# Shaping a nanobody around a loop cysteine of PqqD

A cysteine sits in a loop just ahead of a short helix in PqqD, the pyrroloquinoline quinone biosynthesis peptide chaperone, here from an unclassified Rhodospirillales bacterium. Beside it, the helices offer a mix of nonpolar and charged side chains. A 118-residue nanobody was varied against this site.

Target sequence: MNPALSEDGILVLPPWVRLRFDPVRGRHVLLAPERVLFPCPTAVAILERLGEGRRFGDLVETLAAEFDAPREVIARDVRAMMEDLLAQDFLTLRPSETVDG

Starting nanobody: QVQLVESGGGLVQAGGSLRLSCAASRSDVFVDSMGWYRQAPGKQRELVADIARGRSTNYADSVKGRFTIARDNAKNTAYLQMNSLKPEDTAVYYCNANVGFLEQTDLWGQGTQVTVSS

Computed backbone of the complex, before any changes:
């Protein structure tokens, strides 16, 4: 069972995943060592905003403004996408702050 | 399961107007692009207009300035306002939507007849 993606979850593409434009297909592909996904143009725009890590809540705020849509609708849609990517290992949550131990 | 529900076609005199609507049957699914294609008898289906989630639009040259496409992202609904209709616009108009973020599915409506009389 994957942990629920919280407002404070920090999302990042792992180093083995690449978002690349495929000039033969004329579209972007999301590449992992033995798998490929074909994100839609909106999904590409969202993935490009992750950078070195992006807080889920902040991503939703940005997209709600950009798409002129209720935050609730954006959050539901983006959460579904992110949880799918997390389940397929195309995305990771940045680890919590280190605790001594 | 998601379906496209189309409405708004019919018979109109040349110079008249019609407004087509196309709604995804669920508002809780992600719909990226939406648009219309049309097919007249004996012709290939051709793009009329489409609109991205971010609302950028693309129109066939034959309809520019006469047709306007818009969308309501909260309702997963697109609208095609067709003004200054000509007999040459007579066709079956099919709504098309691209659904899903990562494994995209193209959906097509059942088609709506638009008939423009002289």
């Amino acid at each position: 069972m994957n942990p629920a993606l919280s407002e404070d979850g920090i999302l990042v593409l792992p180093p083995w995943v690449r978002l690349r434009f495929d000039p033969v297909r004329g579209r972007h592909v999301l590449l992992a060592p033995e798998r490929v996904l074909f994100p839609c143009p909106t999904a590409v725009a969202i993935l490009e905003r992750l950078g070195e890590g992006r807080r889920f809540g902040d991503l939703v705020e940005t997209l709600a403004a950009e798409f002129d849509a209720p935050r609730e609708v954006i959050a539901r849609d983006v959460r579904a996408m992110m949880e799918d990517l997390l389940a397929q290992d195309f995305l990771t949550l940045r680890p919590s702050e280190t605790v001594d131990g | 399961q998601v379906q496209l529900v189309e409405s708004g076609g019919g018979l109109v005199q040349a110079g008249g107007s019609l407004r087509l609507s196309c709604a995804a049957s669920r508002s809780d699914v992600f719909v990226d692009s939406m648009g219309w294609y049309r097919q007249a008898p004996g012709k290939q289906r051709e793009l009329v207009a489409d609109i991205a989630r971010g609302r950028s639009t693309n129109y066939a040259d034959s309809v520019k300035g006469r047709f306007t496409i818009a969308r309501d992202n909260a309702k997963n609904t697109a609208y095609l306002q067709m003004n200054s209709l000509k007999p040459e616009d007579t066709a079956v108009y099919y709504c098309n939507a691209n659904v899903g973020f990562l494994e995209q599915t193209d959906l097509w409506g059942q088609g709506t007849q638009v008939t423009v009389s002289s």

Nothing was measured in a lab: every structure and outcome was a computed prediction. Each design was made from, and compared with, the best so far, called the parent. Numbering runs sequentially along each chain and follows no antibody scheme.

## Glu32, Tyr101 and Asn106

The first design put glutamate in place of Asp32, tyrosine in place of Phe101 and asparagine in place of Asp106. In CDR1, Asp32 had touched target Cys40 and hydrogen-bonded to Thr42. In CDR3, Phe101 had paired backbones with target Cys40 and rested against Ala43, Asp77 and Met81, while Asp106 had no lasting contact.

Predicted binding was reduced. Glu32 reached target Pro41, and Tyr101 hydrogen-bonded to the target backbone at Ala80 and Met81 but left Ala43 and Asp77. This design alone could not assign blame.

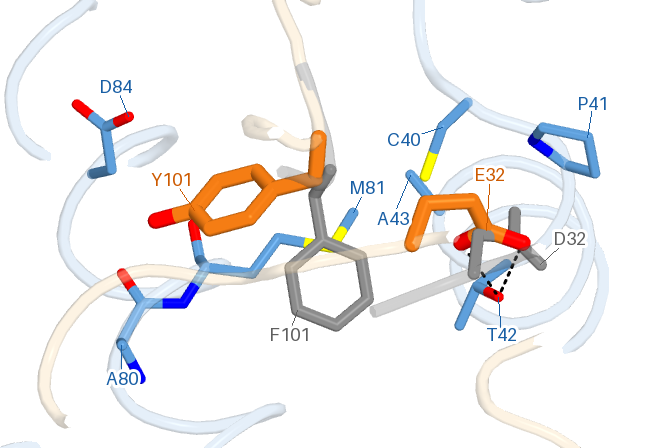
Tyrosine in place of Phe101 and glutamate in place of Asp32, with old side chains gray, new ones orange, and target residues, including Cys40, Thr42 and Met81, blue. Each close-up shows one of several predicted models, with close polar atoms joined by dashes; the description keeps to bonds found in a majority of the models.

## Gly55

Glycine went in place of Arg55, a CDR2 residue that had formed a salt bridge with target Asp68. The change reduced predicted binding. The nanobody could not be placed reliably, suggesting that the charge pair had steadied this pose.

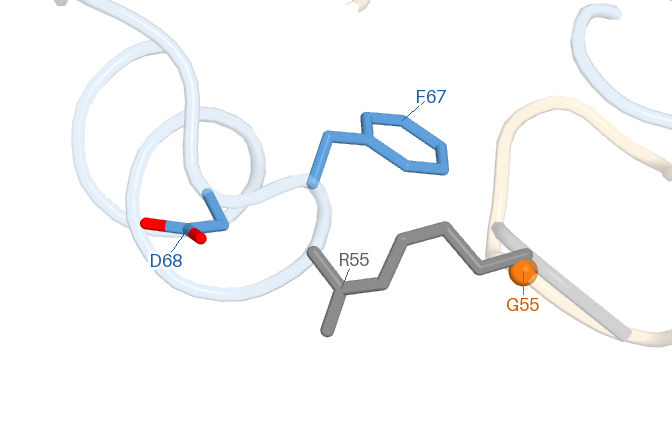
Glycine in place of Arg55, overlaid on the parent's pose beside target Phe67 and Asp68.

## Glu32

Glutamate in place of Asp32 was tried alone, where aspartate had contacted target Cys40 and Thr42. Predicted binding improved, and this design became the parent. Glu32 kept the hydrogen bonds to the side chain and backbone of target Thr42 and added contact with Pro41, while binder Gln104 gained a hydrogen bond to target Arg27. The extra methylene probably added packing while keeping the carboxylate at the start of the helix, where free backbone NH groups welcome negative charge.

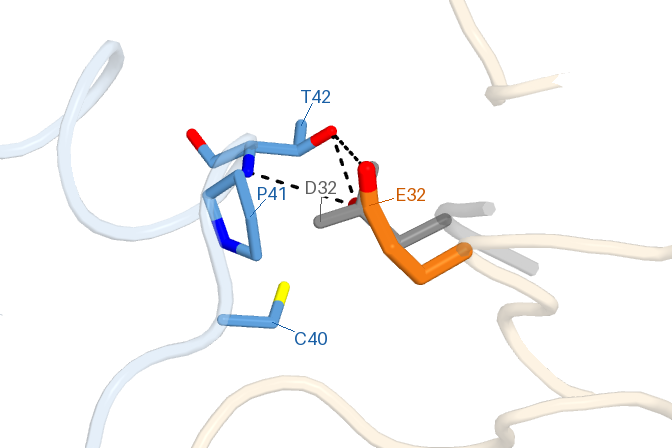
Glutamate in place of Asp32, with target Cys40, Pro41 and Thr42.

## Leu32, Val101 and Trp102

Next came leucine in place of Glu32, valine in place of Phe101 and tryptophan in place of Leu102. The first two had contacted target Cys40, and Leu102 had lain against target Pro39, Asp84 and Leu85. Predicted binding was greatly reduced, with no dependable pose. Lost hydrogen bonds, a lost ring and added bulk could each have contributed.

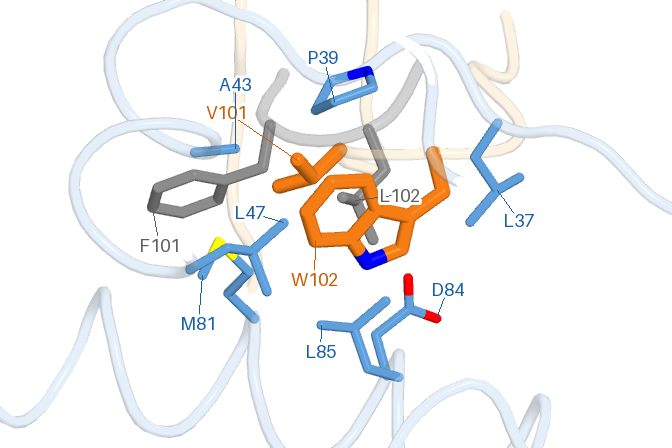
Tryptophan in place of Leu102 and valine in place of Phe101, near target Pro39, Met81 and Leu85.

## Trp27, Thr53 and Tyr100

This design carried tryptophan in place of Ser27, threonine in place of Arg53 and tyrosine in place of Gly100. Ser27 had made a backbone hydrogen bond to target Arg76, Arg53 had formed a salt bridge with target Asp77, and Gly100 had grazed target Cys40. Together the changes sharply reduced predicted binding. The complex was too uncertain to reveal a cause.

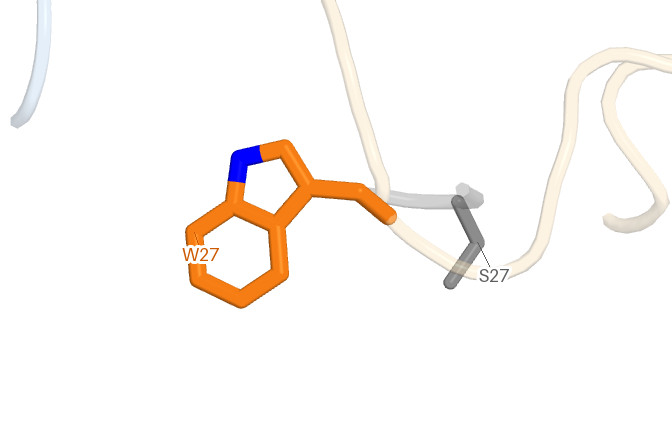
Tryptophan in place of Ser27, overlaid on the parent's pose, with no target residue near enough to draw.

## Ser55, Gln100 and Tyr101

Serine went in place of Arg55, glutamine in place of Gly100 and tyrosine in place of Phe101. Arg55 had paired with target Asp68, and the other two had sat by target Cys40. Predicted binding was heavily reduced. No clear pose emerged, and the three effects could not be separated.

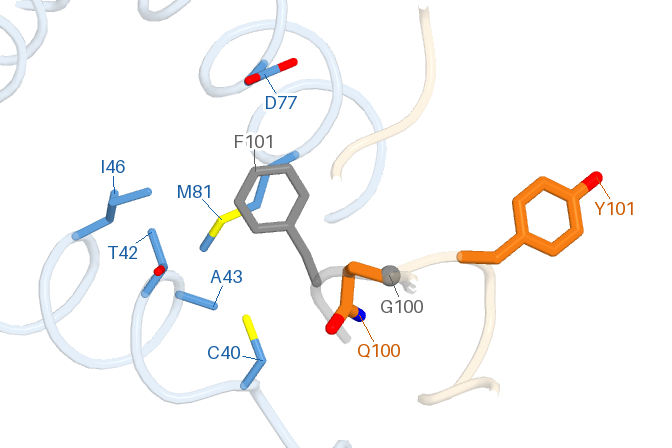
Tyrosine in place of Phe101 and glutamine in place of Gly100, overlaid on the parent's pose near target Cys40, Ala43 and Met81.

## Tyr101

Tyrosine in place of Phe101 added only a hydroxyl to the ring that had touched target Ala43, Asp77 and Met81. Predicted binding was reduced. Tyr101 kept target Cys40 and Met81 and hydrogen-bonded to the Ala80 backbone, but lost Ala43 and Asp77. In this pose, accommodating the hydroxyl apparently cost more packing than its bond repaid.

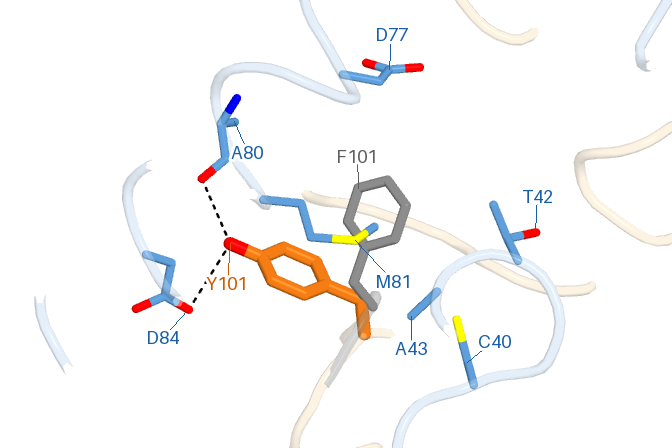
Tyrosine in place of Phe101, with target Cys40, Ala43, Asp77, Ala80 and Met81.

## Asn55, Leu101 and Asp102

The changes were asparagine in place of Arg55, leucine in place of Phe101 and aspartate in place of Leu102. Their target partners had included Asp68, Met81 and Leu85, respectively. A large reduction in predicted binding followed, and the pose was unresolved. Putting a carboxylate near target Leu85 and Asp84 was one plausible cost among several.

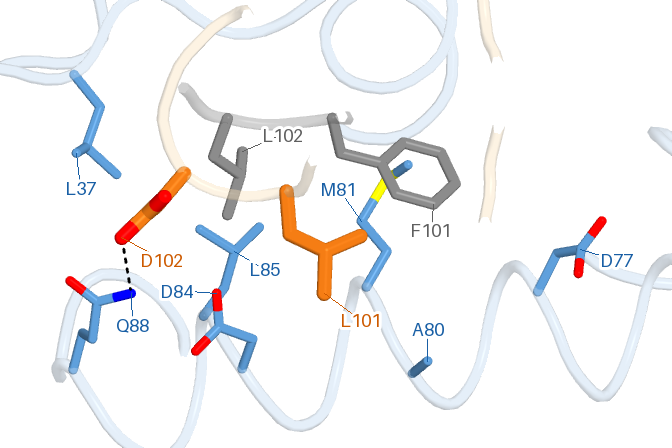
Leucine in place of Phe101 and aspartate in place of Leu102, near target Met81, Asp84 and Leu85.

## Leu30

Leucine went in place of Phe30, whose ring had lain against target Cys40, Thr42 and Asp77. Predicted binding was greatly reduced. Leu30 only brushed target Cys40, so the position probably needed the reach and flat face of a ring as well as nonpolar character.

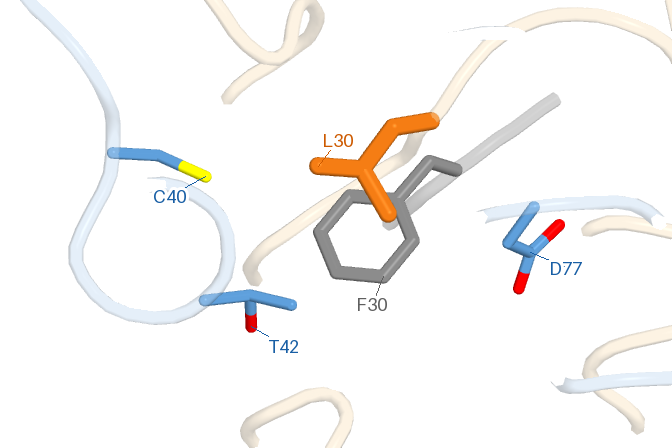
Leucine in place of Phe30, with target Cys40, Thr42 and Asp77.

## Met27

Methionine went in place of Ser27, the backbone hydrogen-bond partner of target Arg76. Predicted binding was essentially unchanged, and the parent stayed. Met27 merely skimmed that arginine, hinting that the bond mattered little.

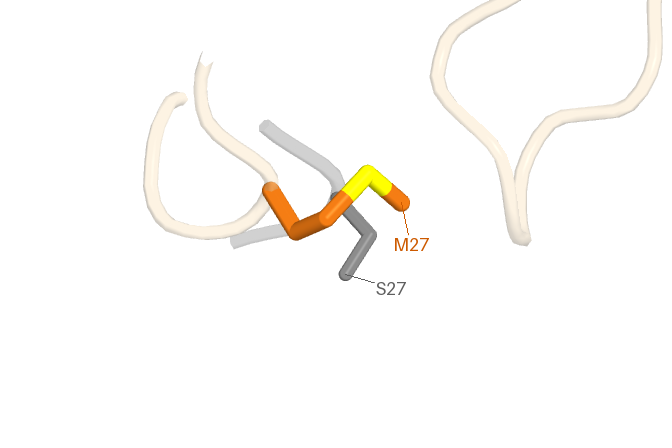
Methionine in place of Ser27, with no target residue near enough to draw.

## Gln30, Tyr54 and Met102

This design combined glutamine in place of Phe30, tyrosine in place of Gly54 and methionine in place of Leu102. On the target, Phe30 had touched Cys40, Thr42 and Asp77, Gly54 had grazed Phe67, and Leu102 had met Pro39, Asp84 and Leu85.

Predicted binding was sharply reduced. In a shifted pose, Tyr54 spread over the target surface around Phe67, Val73 and Ile74, and Met102 found more nonpolar partners, but Gln30 held no stable contact. The new packing may have failed to offset losing the Phe30 ring and loosening Glu32.

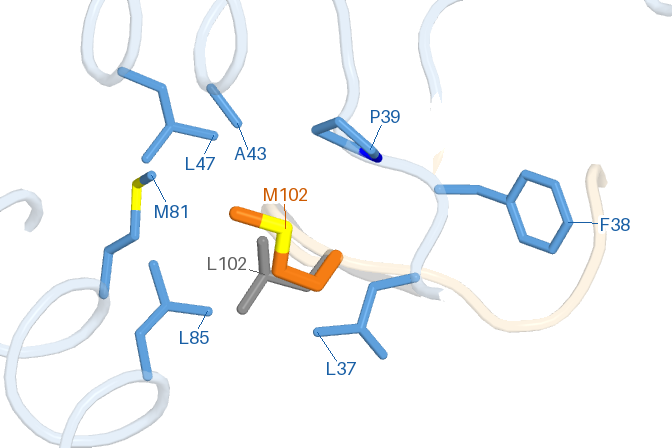
Methionine in place of Leu102, among target Leu37, Pro39, Leu47, Met81 and Leu85.

## Ile28

Isoleucine went in place of Asp28, which had only grazed target Arg76. This left predicted binding about unchanged, so the parent was kept. Ile28 made only light contacts, yet the pose moved: binder Ser27 met target Val73, binder Val29 met target Phe67, and binder Arg53 and Arg55 lost their salt bridges. Nonpolar packing seemed to have replaced the charge pairs in an even trade.

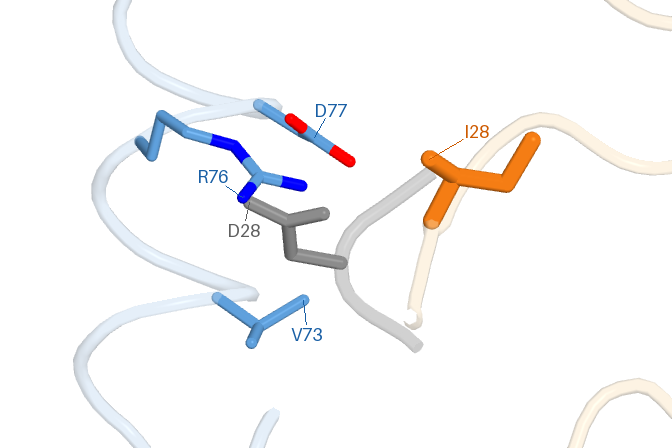
Isoleucine in place of Asp28 near target Val73, Arg76 and Asp77, with the parent overlaid on the new pose.

## Val101

Valine went in place of Phe101, the ring against target Ala43, Asp77 and Met81. Predicted binding was strongly reduced, and no trustworthy pose remained. A short, branched side chain probably could not span the gap from the target's Cys40 loop to Met81.

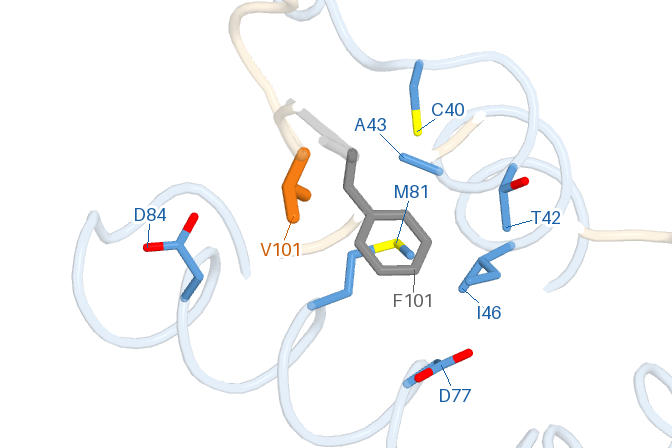
Valine in place of Phe101, with target Cys40, Ala43, Asp77 and Met81.

## Ile100

Isoleucine went in place of Gly100, which had scarcely contacted target Cys40. The change greatly reduced predicted binding and left the placement uncertain. So faint a contact did not explain this; perhaps there was no room for a side chain, or CDR3 needed glycine's backbone flexibility.

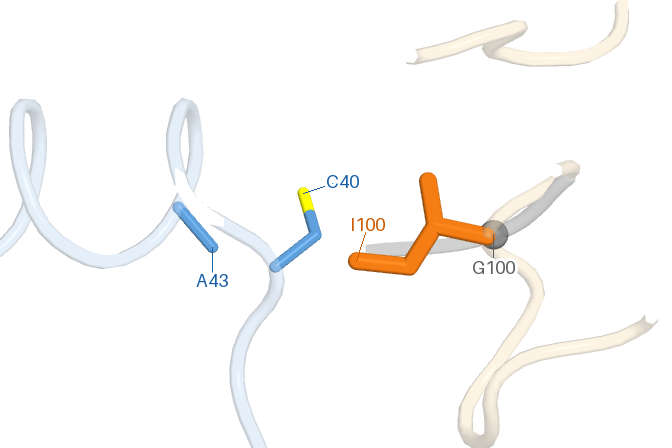
Isoleucine in place of Gly100, overlaid on the parent's pose beside target Cys40 and Ala43.

## Asn32

Asparagine went in place of Glu32, which had engaged target Cys40, Pro41 and Thr42. Predicted binding was much reduced. Asn32 found no lasting partner, and the pose shifted. Since the similarly sized aspartate had held target Thr42, the missing negative charge was the likely cause.

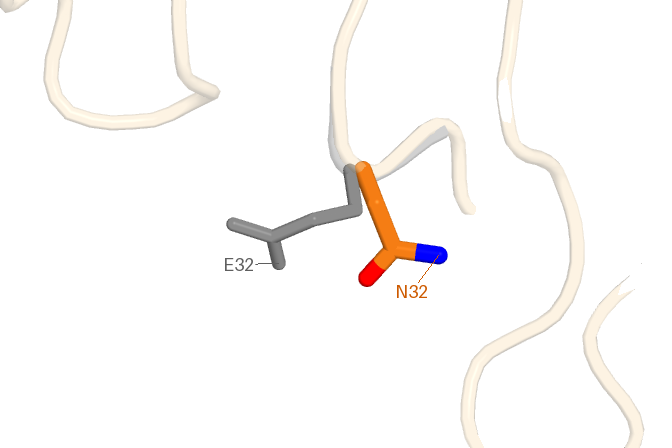
Asparagine in place of Glu32, with the parent overlaid on the new pose and no target residue near enough to draw.

## Met27, Ile28 and Tyr101

This design put methionine in place of Ser27, isoleucine in place of Asp28 and tyrosine in place of Phe101. The first two had bordered target Arg76, and Phe101 had contacted target Cys40, Ala43, Asp77 and Met81.

Predicted binding improved, and all three changes passed into the new parent. The pose shifted, settling Met27 on target Ala69, Pro70 and Val73, and binder Val29 on target Phe67 and Val73. Ile28 touched only lightly, and binder Arg53 and Arg55 lost their salt bridges. Tyr101 kept its backbone bond with target Cys40 and now hydrogen-bonded to Asp84.

None of these changes had helped alone. Ile28 plausibly encouraged the shift, as it had by itself, giving methionine a surface to cover and the tyrosine hydroxyl a better partner.

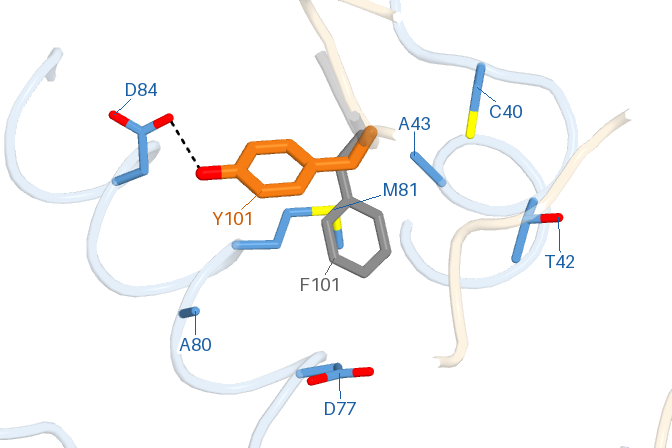
Tyrosine in place of Phe101, with target Cys40, Met81 and Asp84.

## Lys26, Ile102 and Asn106

Lysine went in place of Arg26, isoleucine in place of Leu102 and asparagine in place of Asp106. Arg26 had sat near the like-charged target Arg76, Leu102 had touched target Leu37 and Pro39, and Asp106 had no steady partner. Predicted binding was about unchanged, and the parent stood. All three positions kept the same relationship to the target, which probably explained the tie.

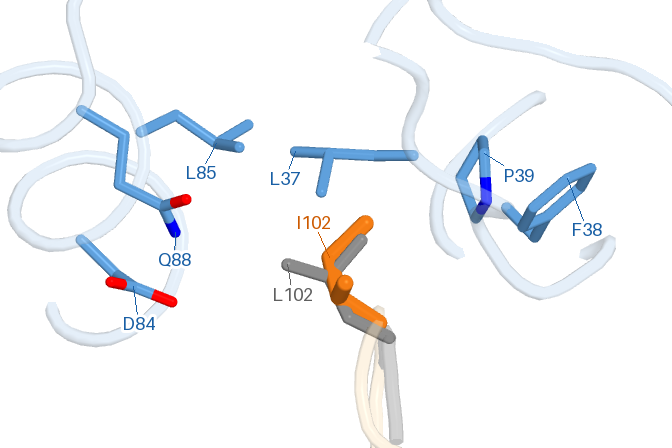
Isoleucine in place of Leu102, near target Leu37, Pro39 and Leu85.

## Lys26

Lysine in place of Arg26, the neighbor of target Arg76, was tried alone. Predicted binding remained effectively unchanged, and the change was not kept. Lysine is also positive, so any repulsion presumably persisted.

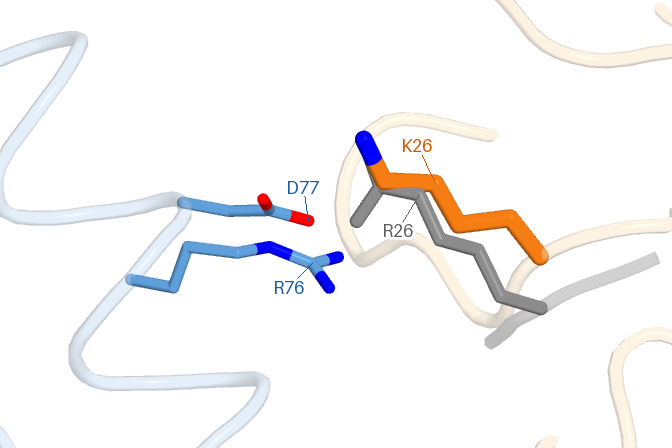
Lysine in place of Arg26, with target Arg76 and Asp77.

## What this target wants from a binder

The best design carried Met27, Ile28, Glu32 and Tyr101. Its predicted binding was greatly improved over the start, although the modelled interface was only moderately confident.

Final nanobody: QVQLVESGGGLVQAGGSLRLSCAASRMIVFVESMGWYRQAPGKQRELVADIARGRSTNYADSVKGRFTIARDNAKNTAYLQMNSLKPEDTAVYYCNANVGYLEQTDLWGQGTQVTVSS

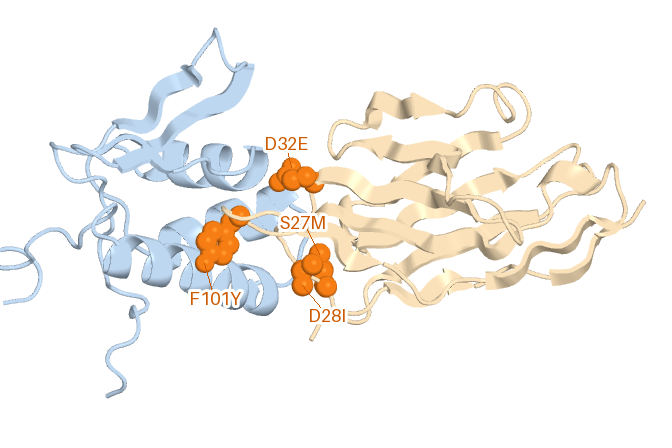
The whole final complex, with the target pale blue, the binder pale orange and side chains that differ from the start as orange spheres.

The predictions favored an acid at binder position 32, preferably glutamate, to hold target Thr42. They favored phenylalanine at binder position 30, which finally lay against target Thr42, Ala43, Ile46, Asp77 and Met81. Binder position 101 called for a backbone bond to target Cys40 and a ring reaching Met81: phenylalanine in the original pose, or tyrosine when accompanied by Met27 and Ile28.

Around this core, the predictions favored nonpolar contact, with binder Met27 and Val29 covering the target patch around Phe67 and Val73, and leucine or isoleucine at binder position 102 meeting target Leu37 and Pro39. They argued against neutralizing binder position 32, shrinking either ring, adding bulk at Gly100, or removing Arg55 while the pose still used its salt bridge.